Fitting a Helical Minibinder to a Fascin Domain

The surface to be covered belongs to a fascin domain-containing protein from Trichoderma. It consists mostly of loops, which expose nonpolar side chains and backbone groups, with charged residues among them. An 80-residue minibinder lies across it with three helices. All structures and outcomes here are model predictions, untested by experiment.

Target sequence: MSDPINFKDDDKSSTFTIPSGEHHPKNGRHFMIRERQHPHRILSLRLGEIILTDQQCPALGWLWMCVKKSGWYGFQNAVSGTYLGHNGRNKIHAAMPHHKSHEYFMAERHENGGYVLLTRHGEELWQVAISEDGDYLVEQKEAGTAWDFVESSTLYVG

Starting binder sequence: MSEQEKFFYKVVENASIDDGIKFLKHLIEELEKTAEKVEENFDDDYYDEDVEKYLEQLKSVKKIAKKLLKELKKKKKKEK

Predicted structure:
Amino acid sequence: MSDPINFKDDDKSSTFTIPSGEHHPKNGRHFMIRERQHPHRILSLRLGEIILTDQQCPALGWLWMCVKKSGWYGFQNAVSGTYLGHNGRNKIHAAMPHHKSHEYFMAERHENGGYVLLTRHGEELWQVAISEDGDYLVEQKEAGTAWDFVESSTLYVG
Amino acid sequence: MSEQEKFFYKVVENASIDDGIKFLKHLIEELEKTAEKVEENFDDDYYDEDVEKYLEQLKSVKKIAKKLLKELKKKKKKEK
């Protein structure tokens, strides 16, 4: 309904949607979501949990369909059918079968390439980041992880 | 047949027998664990139509995956 208020705090040039040699999130398209920085781990759903792994899981838990509803992106796992989101605290999961406020995302261009994913956290936008120990994803106010969206779905019918 | 089910058929169709078996085993496991997580987050005093629809669809997809797995295992046995 209403548009999100916050742009990225430090770079107004990211509000221009400039096509790059990289893909950006697009409604109706499928993506691998991969760390821009080394070690380029893949955001994957594995046995009900979000993991970061350097290998494509055999069950295709790394494949996400991007949707857009009322100005908000959503990312639906192609295997499970559940959506990336947060749990009202600060942890990222993929355990909801709908695209509601906890599963709403904005994507903002990162200064050094790729995109930071922004969550709707009440009236604020928080940033998806890799936890300090490197094992899971959190939402936090600053220092979000830059992600590459690699379009991956010539295999999808539809 | 759902788009998800059509997708899984194509993955299996384009895979070797061994890769198809591996994929289907992981798929069934993944669907079971995801259903557990969905149910944990919708712990039940209030039933959500989205959750109900999802769990019904998951049963259908899992049934198809188990059928395909059985068929591929038989096919592998005949190649021996």
């Amino acid at each position: 309904m209403s548009d999100p208020i916050n742009f990225k705090d430090d770079d107004k040039s990211s509000t221009f949607t400039i096509p790059s040699g990289e893909h950006h999130p697009k409604n109706g398209r499928h993506f691998m979501i991969r760390e821009r920085q080394h070690p380029h781990r893949i955001l994957s759903l594995r046995l009900g949990e979000i993991i970061l792994t350097d290998q494509q899981c055999p069950a295709l838990g790394w494949l996400w369909m991007c949707v857009k509803k009322s100005g908000w992106y959503g990312f639906q796992n192609a295997v499970s059918g559940t959506y990336l989101g947060h749990n009202g605290r600060n942890k990222i999961h993929a355990a909801m079968p709908h695209h509601k406020s906890h599963e709403y995302f904005m994507a903002e261009r990162h200064e050094n390439g790729g995109y930071v994913l922004l969550t709707r956290h009440g009236e604020e936008l928080w940033q998806v980041a890799i936890s300090e120990d490197g094992d899971y994803l959190v939402e936090q106010k600053e220092a979000g992880t830059a992600w590459d969206f690699v379009e991956s779905s010539t295999l999808y019918v539809g | 047949m759902s788009e998800q089910e059509k997708f899984f058929y194509k993955v299996v169709e384009n895979a070797s027998i061994d890769d198809g078996i591996k994929f289907l085993k992981h798929l069934i496991e993944e669907l079971e664990k995801t259903a557990e997580k969905v149910e944990e987050n919708f712990d039940d005093d209030y039933y959500d139509e989205d959750v109900e629809k999802y769990l019904e669809q998951l049963k259908s997809v899992k049934k198809i995956a188990k059928k395909l797995l059985k068929e591929l295992k038989k096919k592998k046995k005949k190649e021996k």

The starting design is the first running best, and each step replaces several binder residues together.

The first step changes leucine 27 to methionine, glutamate 30 to aspartate and leucine 31 to glutamine, all in helix 2. The prediction suggests essentially unchanged binding. Met27 and Gln31 settle against target Val79. The shorter Asp30 forms a salt bridge with target Arg46 but gives up Leu45, Gly48 and Val79. Gains and losses may cancel, and the starting design stays.

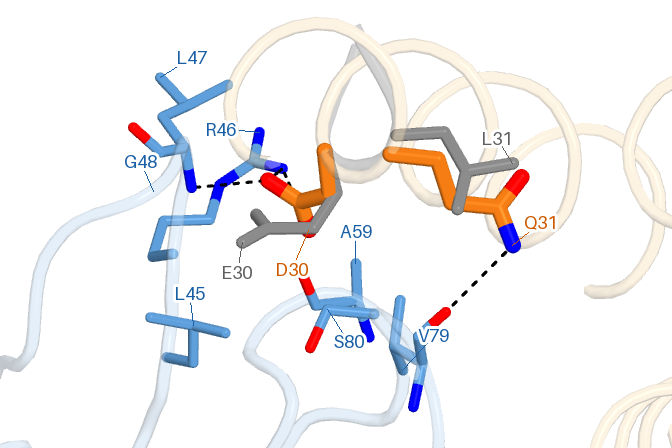
Glutamate 30 to aspartate and leucine 31 to glutamine near target Arg46, Leu47 and Val79, with old side chains gray, new ones orange and target residues blue. These views use one predicted model apiece and draw its polar contacts as dashes; only those that persist from model to model count as bonds in the text.

Next come lysine 10 to methionine and valine 11 to threonine in helix 1, with phenylalanine 23 to tyrosine in helix 2. This variant looks like a worse binder in the model and is dropped. Met10 reaches target Leu155, but Thr11 and Tyr23 both largely withdraw from target Leu60. Their hydroxyl groups probably suit a leucine neighbor poorly.

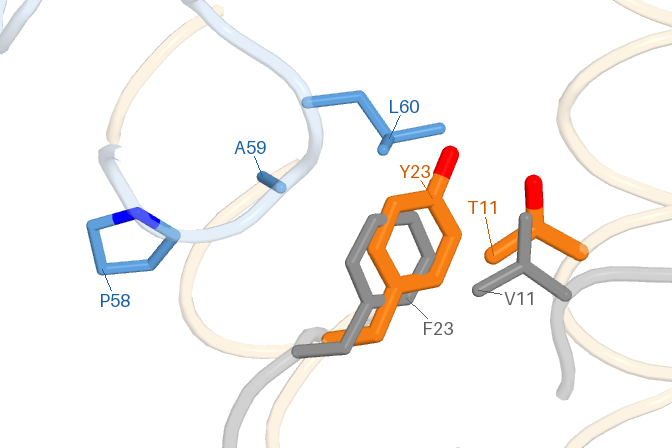
Phenylalanine 23 to tyrosine and valine 11 to threonine beside target Pro58, Ala59 and Leu60.

Changing phenylalanine 8 to tyrosine, lysine 10 to phenylalanine, phenylalanine 42 to glutamine and tyrosine 54 to lysine signals a possible affinity loss in the model. Tyr8 trades packing on target Val79 for a hydrogen bond to its backbone. In helix 3, Lys54 retains target Gly81 and Pro97 but loses Ser80 and Thr82. Phe10 and Gln42 contribute little contact, and the set is discarded.

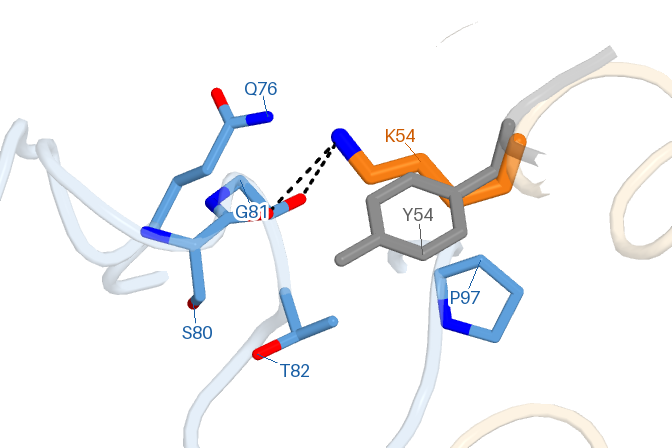
Tyrosine 54 to lysine among target Ser80, Gly81, Thr82 and Pro97.

With glutamate 30 to aspartate, leucine 31 to glutamine and threonine 34 to alanine, predicted affinity is higher. Asp30 again pairs with target Arg46, while Ala34 relinquishes the threonine's contacts with target Ser80 and Thr82. The binder shifts, bringing its Phe23 and Leu27 onto target Val79 and its Asp45 to target Arg89. The smaller alanine may permit this reseating, although the first step also differs at position 27. All three replacements enter the running best.

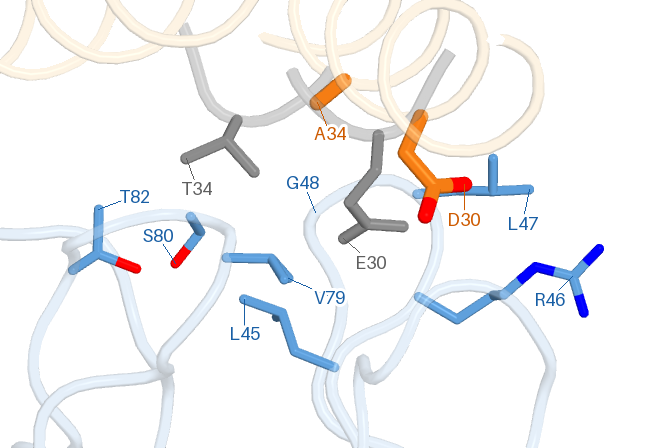
Glutamate 30 to aspartate and threonine 34 to alanine near target Arg46, Leu47, Ser80 and Thr82.

Asparagine 41 to leucine, aspartate 43 to lysine and glutamine 57 to aspartate make a probable impairment, by computation. In the loop after helix 2, Asp43 pairs with target Arg89, which a positive lysine cannot do. Asp57 loses the glutamine's hydrogen bond to the target Ser80 backbone and its contact with Pro97, while Leu41 only grazes the surface. The running best stands.

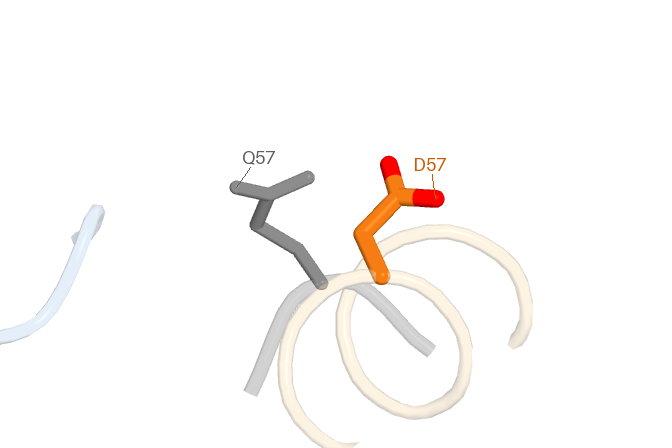
Glutamine 57 to aspartate, with the old binder laid onto the new pose and no target residue near enough to draw.

For glutamine 4 to histidine, phenylalanine 7 to tryptophan, leucine 27 to alanine and aspartate 30 to glutamate, the model suggests poorer binding. His4 moves its backbone hydrogen bond from target Val79 to Ala78, and the larger Trp7 exchanges target Leu63 and Leu155 for Val79 and Thr154. Ala27 scarcely reaches target Val79, and Glu30 touches Arg46 without the salt bridge. None is kept.

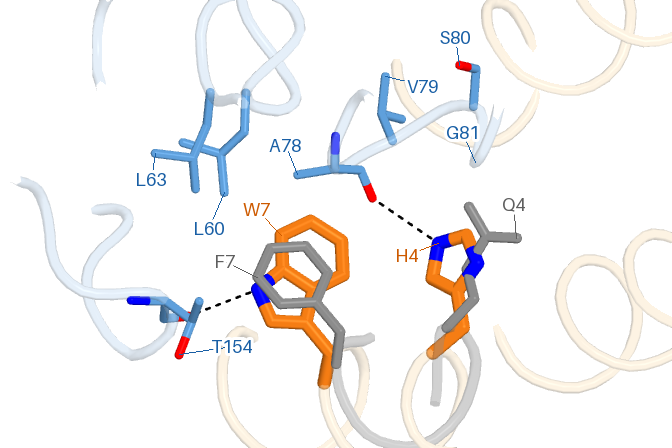
Phenylalanine 7 to tryptophan and glutamine 4 to histidine near target Leu60, Leu63, Ala78 and Val79.

The variant with phenylalanine 7 to glutamine, phenylalanine 8 to tyrosine, leucine 27 to phenylalanine and phenylalanine 42 to methionine looks neither better nor worse in prediction. Gln7 still touches target Leu60 and Leu63, but Tyr8 leaves Val79, and Met42 leaves Ala95 and Met96. Phe27 spans target Ala59 and Val79, perhaps compensating. The running best is unchanged.

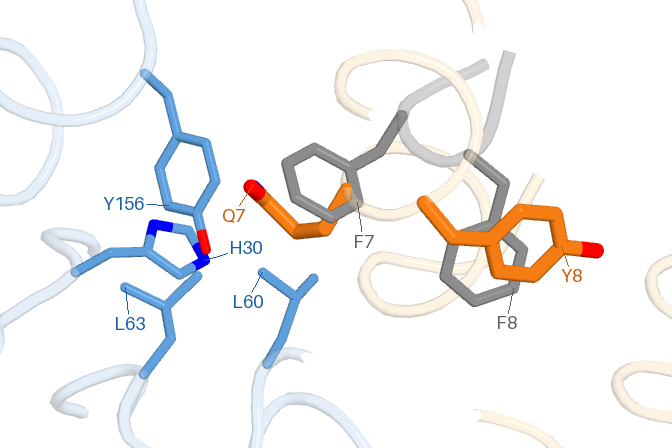
Phenylalanine 7 to glutamine and phenylalanine 8 to tyrosine near target Leu60 and Leu63, with the old binder laid onto the new pose.

Phenylalanine 7 to isoleucine, tyrosine 54 to tryptophan and valine 61 to isoleucine register as a possible draw in computed affinity. Ile7 loses most of the ring's packing, and Ile61 leaves target Ser80. The broad Trp54, however, covers target Gly81, Thr82 and Pro97 and hydrogen-bonds to the Ser80 backbone. This may offset the losses, but the set is not adopted.

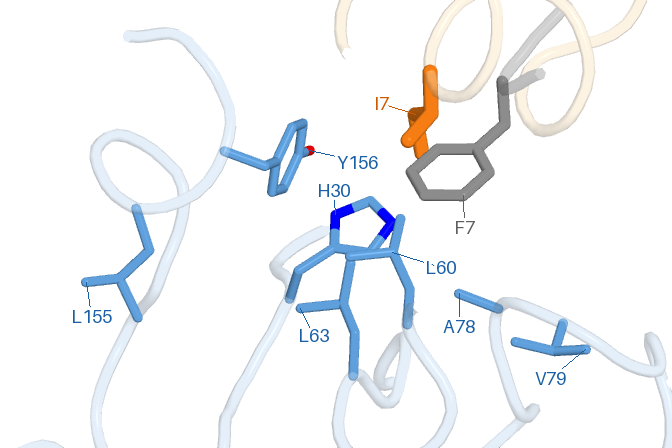
Phenylalanine 7 to isoleucine near target Leu60, Leu63, Ala78 and Leu155.

With phenylalanine 7 to leucine, histidine 26 to aspartate, tyrosine 54 to glutamine and valine 61 to lysine, predicted affinity is far lower. Leu7 retains only target Leu60, Asp26 slips off Pro58, Gln54 moves from Ala95 to Pro97, and Lys61 leaves Ser80. Removing three rings at once plausibly strips away too much packing surface, and the variant is dropped.

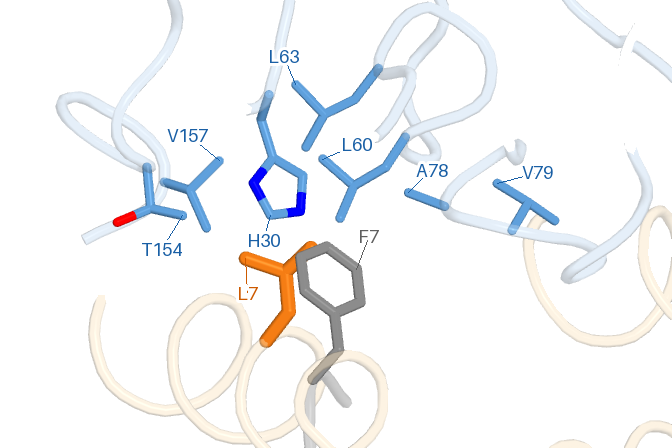
Phenylalanine 7 to leucine near target Leu60, Leu63, Ala78 and Val79.

Lysine 6 to arginine, valine 11 to leucine, leucine 27 to methionine and aspartate 50 to arginine give a probable improvement in the model. The flexible Met27 adds target Ala59 and Leu60 to the leucine's contact with Val79. Leu11 keeps target Leu60, Arg50 keeps Met96, and Arg6 has no lasting partner. Fuller nonpolar packing is a reasonable explanation, though methionine 27 brought no net gain in the first step's combination. All four are carried forward.

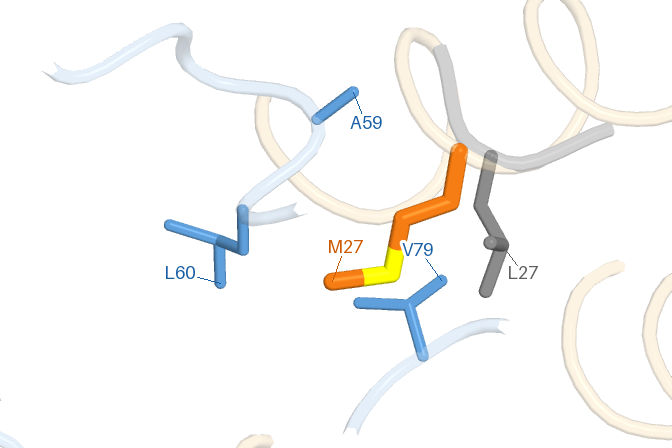
Leucine 27 to methionine against target Ala59, Leu60 and Val79.

For glutamine 4 to alanine, phenylalanine 8 to valine, phenylalanine 23 to leucine and lysine 37 to aspartate, the prediction suggests much poorer binding. The model cannot place this variant reliably, so its contacts are unknown. The replacements remove Gln4's hydrogen bond to the target Val79 backbone and shrink two rings that cover target Val79, Pro58 and Leu60. The set is discarded.

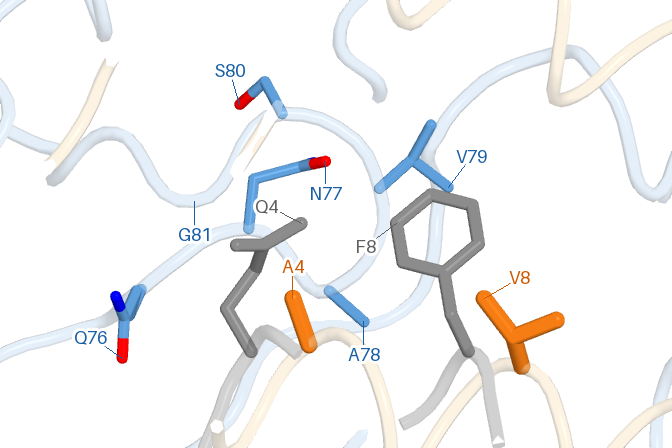
Glutamine 4 to alanine and phenylalanine 8 to valine near target Ala78, Val79 and Gly81.

The variant with phenylalanine 8 to tyrosine, lysine 53 to histidine, tyrosine 54 to phenylalanine and valine 61 to isoleucine looks like a far worse binder in the model and is dropped. Its placement is uncertain too. Tyr8 and Ile61 each appeared in a neutral set, so suspicion falls on losing Lys53, which hydrogen-bonds to target His98, or the hydroxyl of Tyr54, beside target Ala95. The contacts cannot settle this.

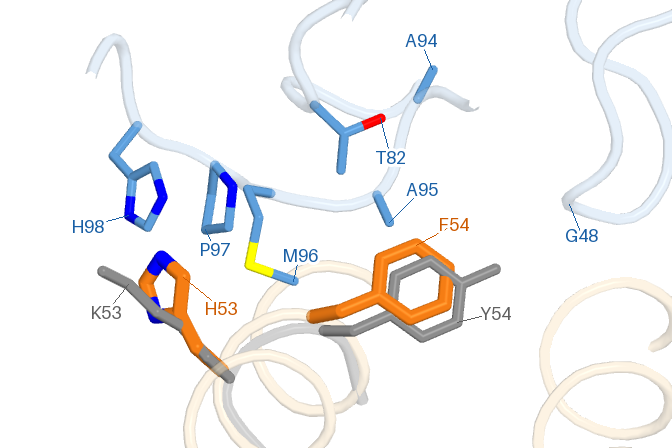
Tyrosine 54 to phenylalanine and lysine 53 to histidine near target Ala95, Pro97 and His98, with the variant laid onto the earlier pose.

Glutamate 3 to leucine, glutamine 4 to leucine, asparagine 14 to tyrosine and phenylalanine 23 to tyrosine signal a possible large loss of predicted affinity. No dependable bound arrangement emerges. Glu3 previously rested on target Met65, and Asn14 only skirted the interface. Leu4 cannot supply the glutamine's side-chain hydrogen bond, and Tyr23 again puts a hydroxyl near target Leu60. The running best stands.

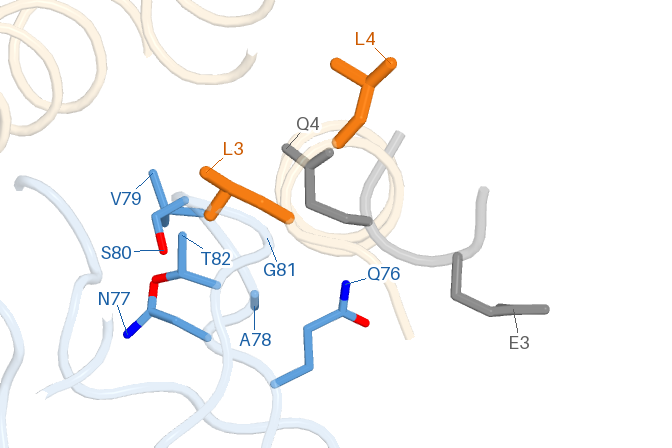
Glutamine 4 to leucine and glutamate 3 to leucine near target Val79, Ser80 and Gly81, with the variant laid onto the earlier pose.

With phenylalanine 7 to leucine, leucine 11 to lysine, aspartate 30 to leucine and glutamine 57 to methionine, computed affinity is far lower. Again the binding position is unresolved. The likely problem is mismatched chemistry: a charge replaces the leucine against target Leu60, while nonpolar side chains replace the partners of target Arg46 and the Ser80 backbone. None is kept.

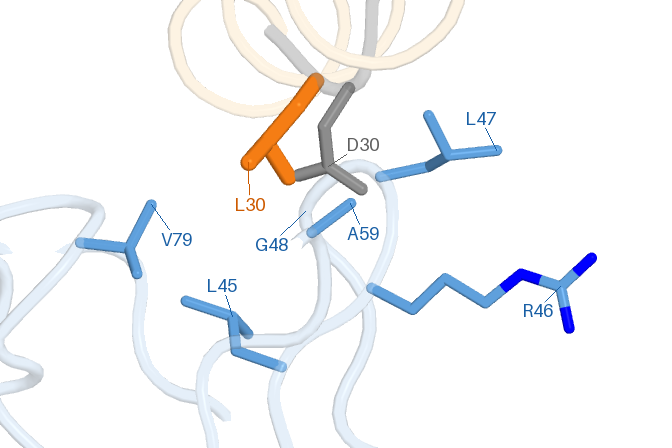
Aspartate 30 to leucine near target Arg46, Leu47 and Ala59.

Histidine 26 to leucine, methionine 27 to glutamine, alanine 34 to valine and valine 61 to isoleucine make a probable impairment in the model. Leu26 preserves the contacts with target Pro58 and Ala59. Gln27 hydrogen-bonds to the target Ala59 backbone but loses Leu60. As the binder shifts, the bulkier Val34 moves from target Leu47 to Ser80, which Ile61 leaves. The set is not adopted.

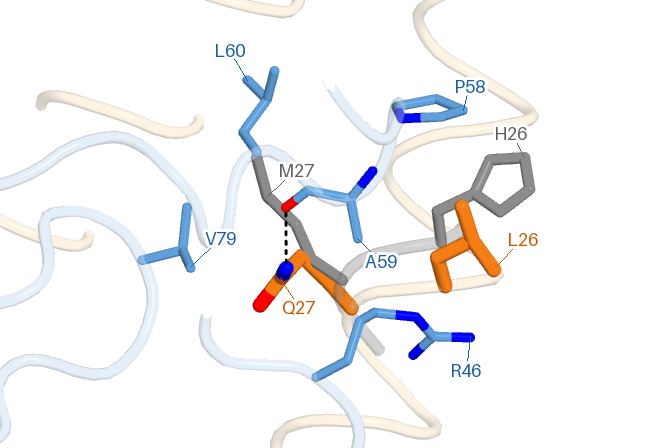
Methionine 27 to glutamine and histidine 26 to leucine near target Pro58, Ala59, Leu60 and Val79.

For lysine 10 to alanine, aspartate 43 to lysine and tyrosine 46 to lysine, the prediction suggests much poorer binding. The loop loses Asp43's bonds to target Asn87 and Arg89 and Tyr46's contact with target His93, while Ala10 makes only glancing contact. The binder docks differently, perhaps because the new lysines repel target Arg89. This variant is dropped.

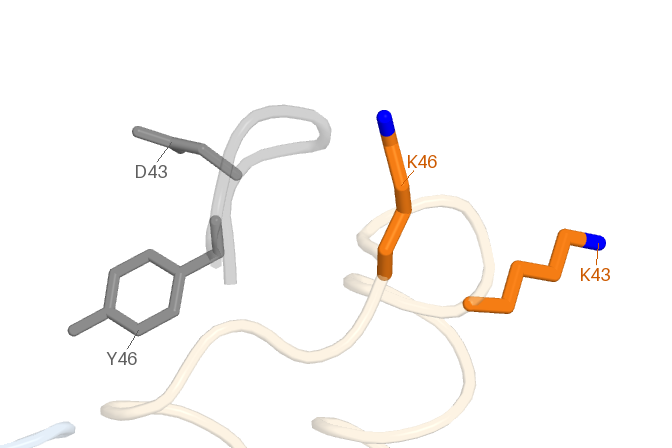
Aspartate 43 to lysine and tyrosine 46 to lysine, with the old binder laid onto the new pose and no target residue near enough to draw.

The best design overall comes from the tenth step and carries Arg6, Leu11, Met27, Asp30, Gln31, Ala34 and Arg50. It is predicted to bind far better than the start, with a confidently modelled interface.

Final binder sequence: MSEQERFFYKLVENASIDDGIKFLKHMIEDQEKAAEKVEENFDDDYYDERVEKYLEQLKSVKKIAKKLLKELKKKKKKEK

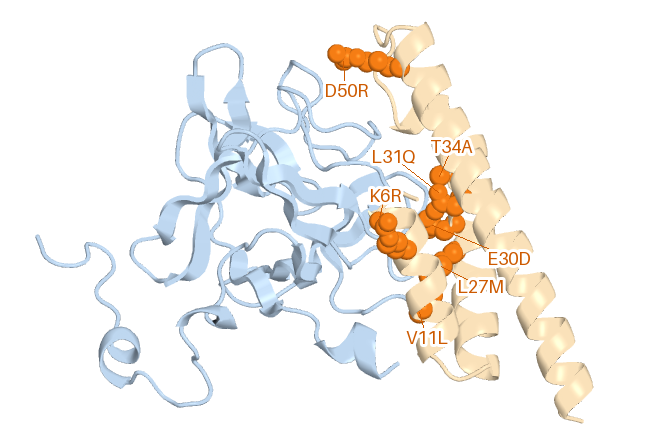
The whole final complex, with the target pale blue, the binder pale orange and side chains that differ from the start as orange spheres.

The predictions favor nonpolar cover for target Ala59, Leu60, Leu63 and Val79, supplied by binder Phe7, Phe8, Leu11, Phe23 and Met27, with some latitude at positions 7, 8 and 27. They favor aspartate at binder position 30 for target Arg46, acidic residues at 43 and 45 for target Arg89, and a small residue at 34. Binder Gln4 and Gln57 provide hydrogen bonds to the target backbone at Val79 and Ser80, while Phe42, Tyr46, Lys53 and Tyr54 cover the loop from target His93 to His98.

The computed outcomes argue against polar residues at binder position 11, tyrosine at 23, lysine in the acidic loop, replacing either bonding glutamine and removing several rings at once. Because every replacement was tried in company, these preferences remain inferences from combinations.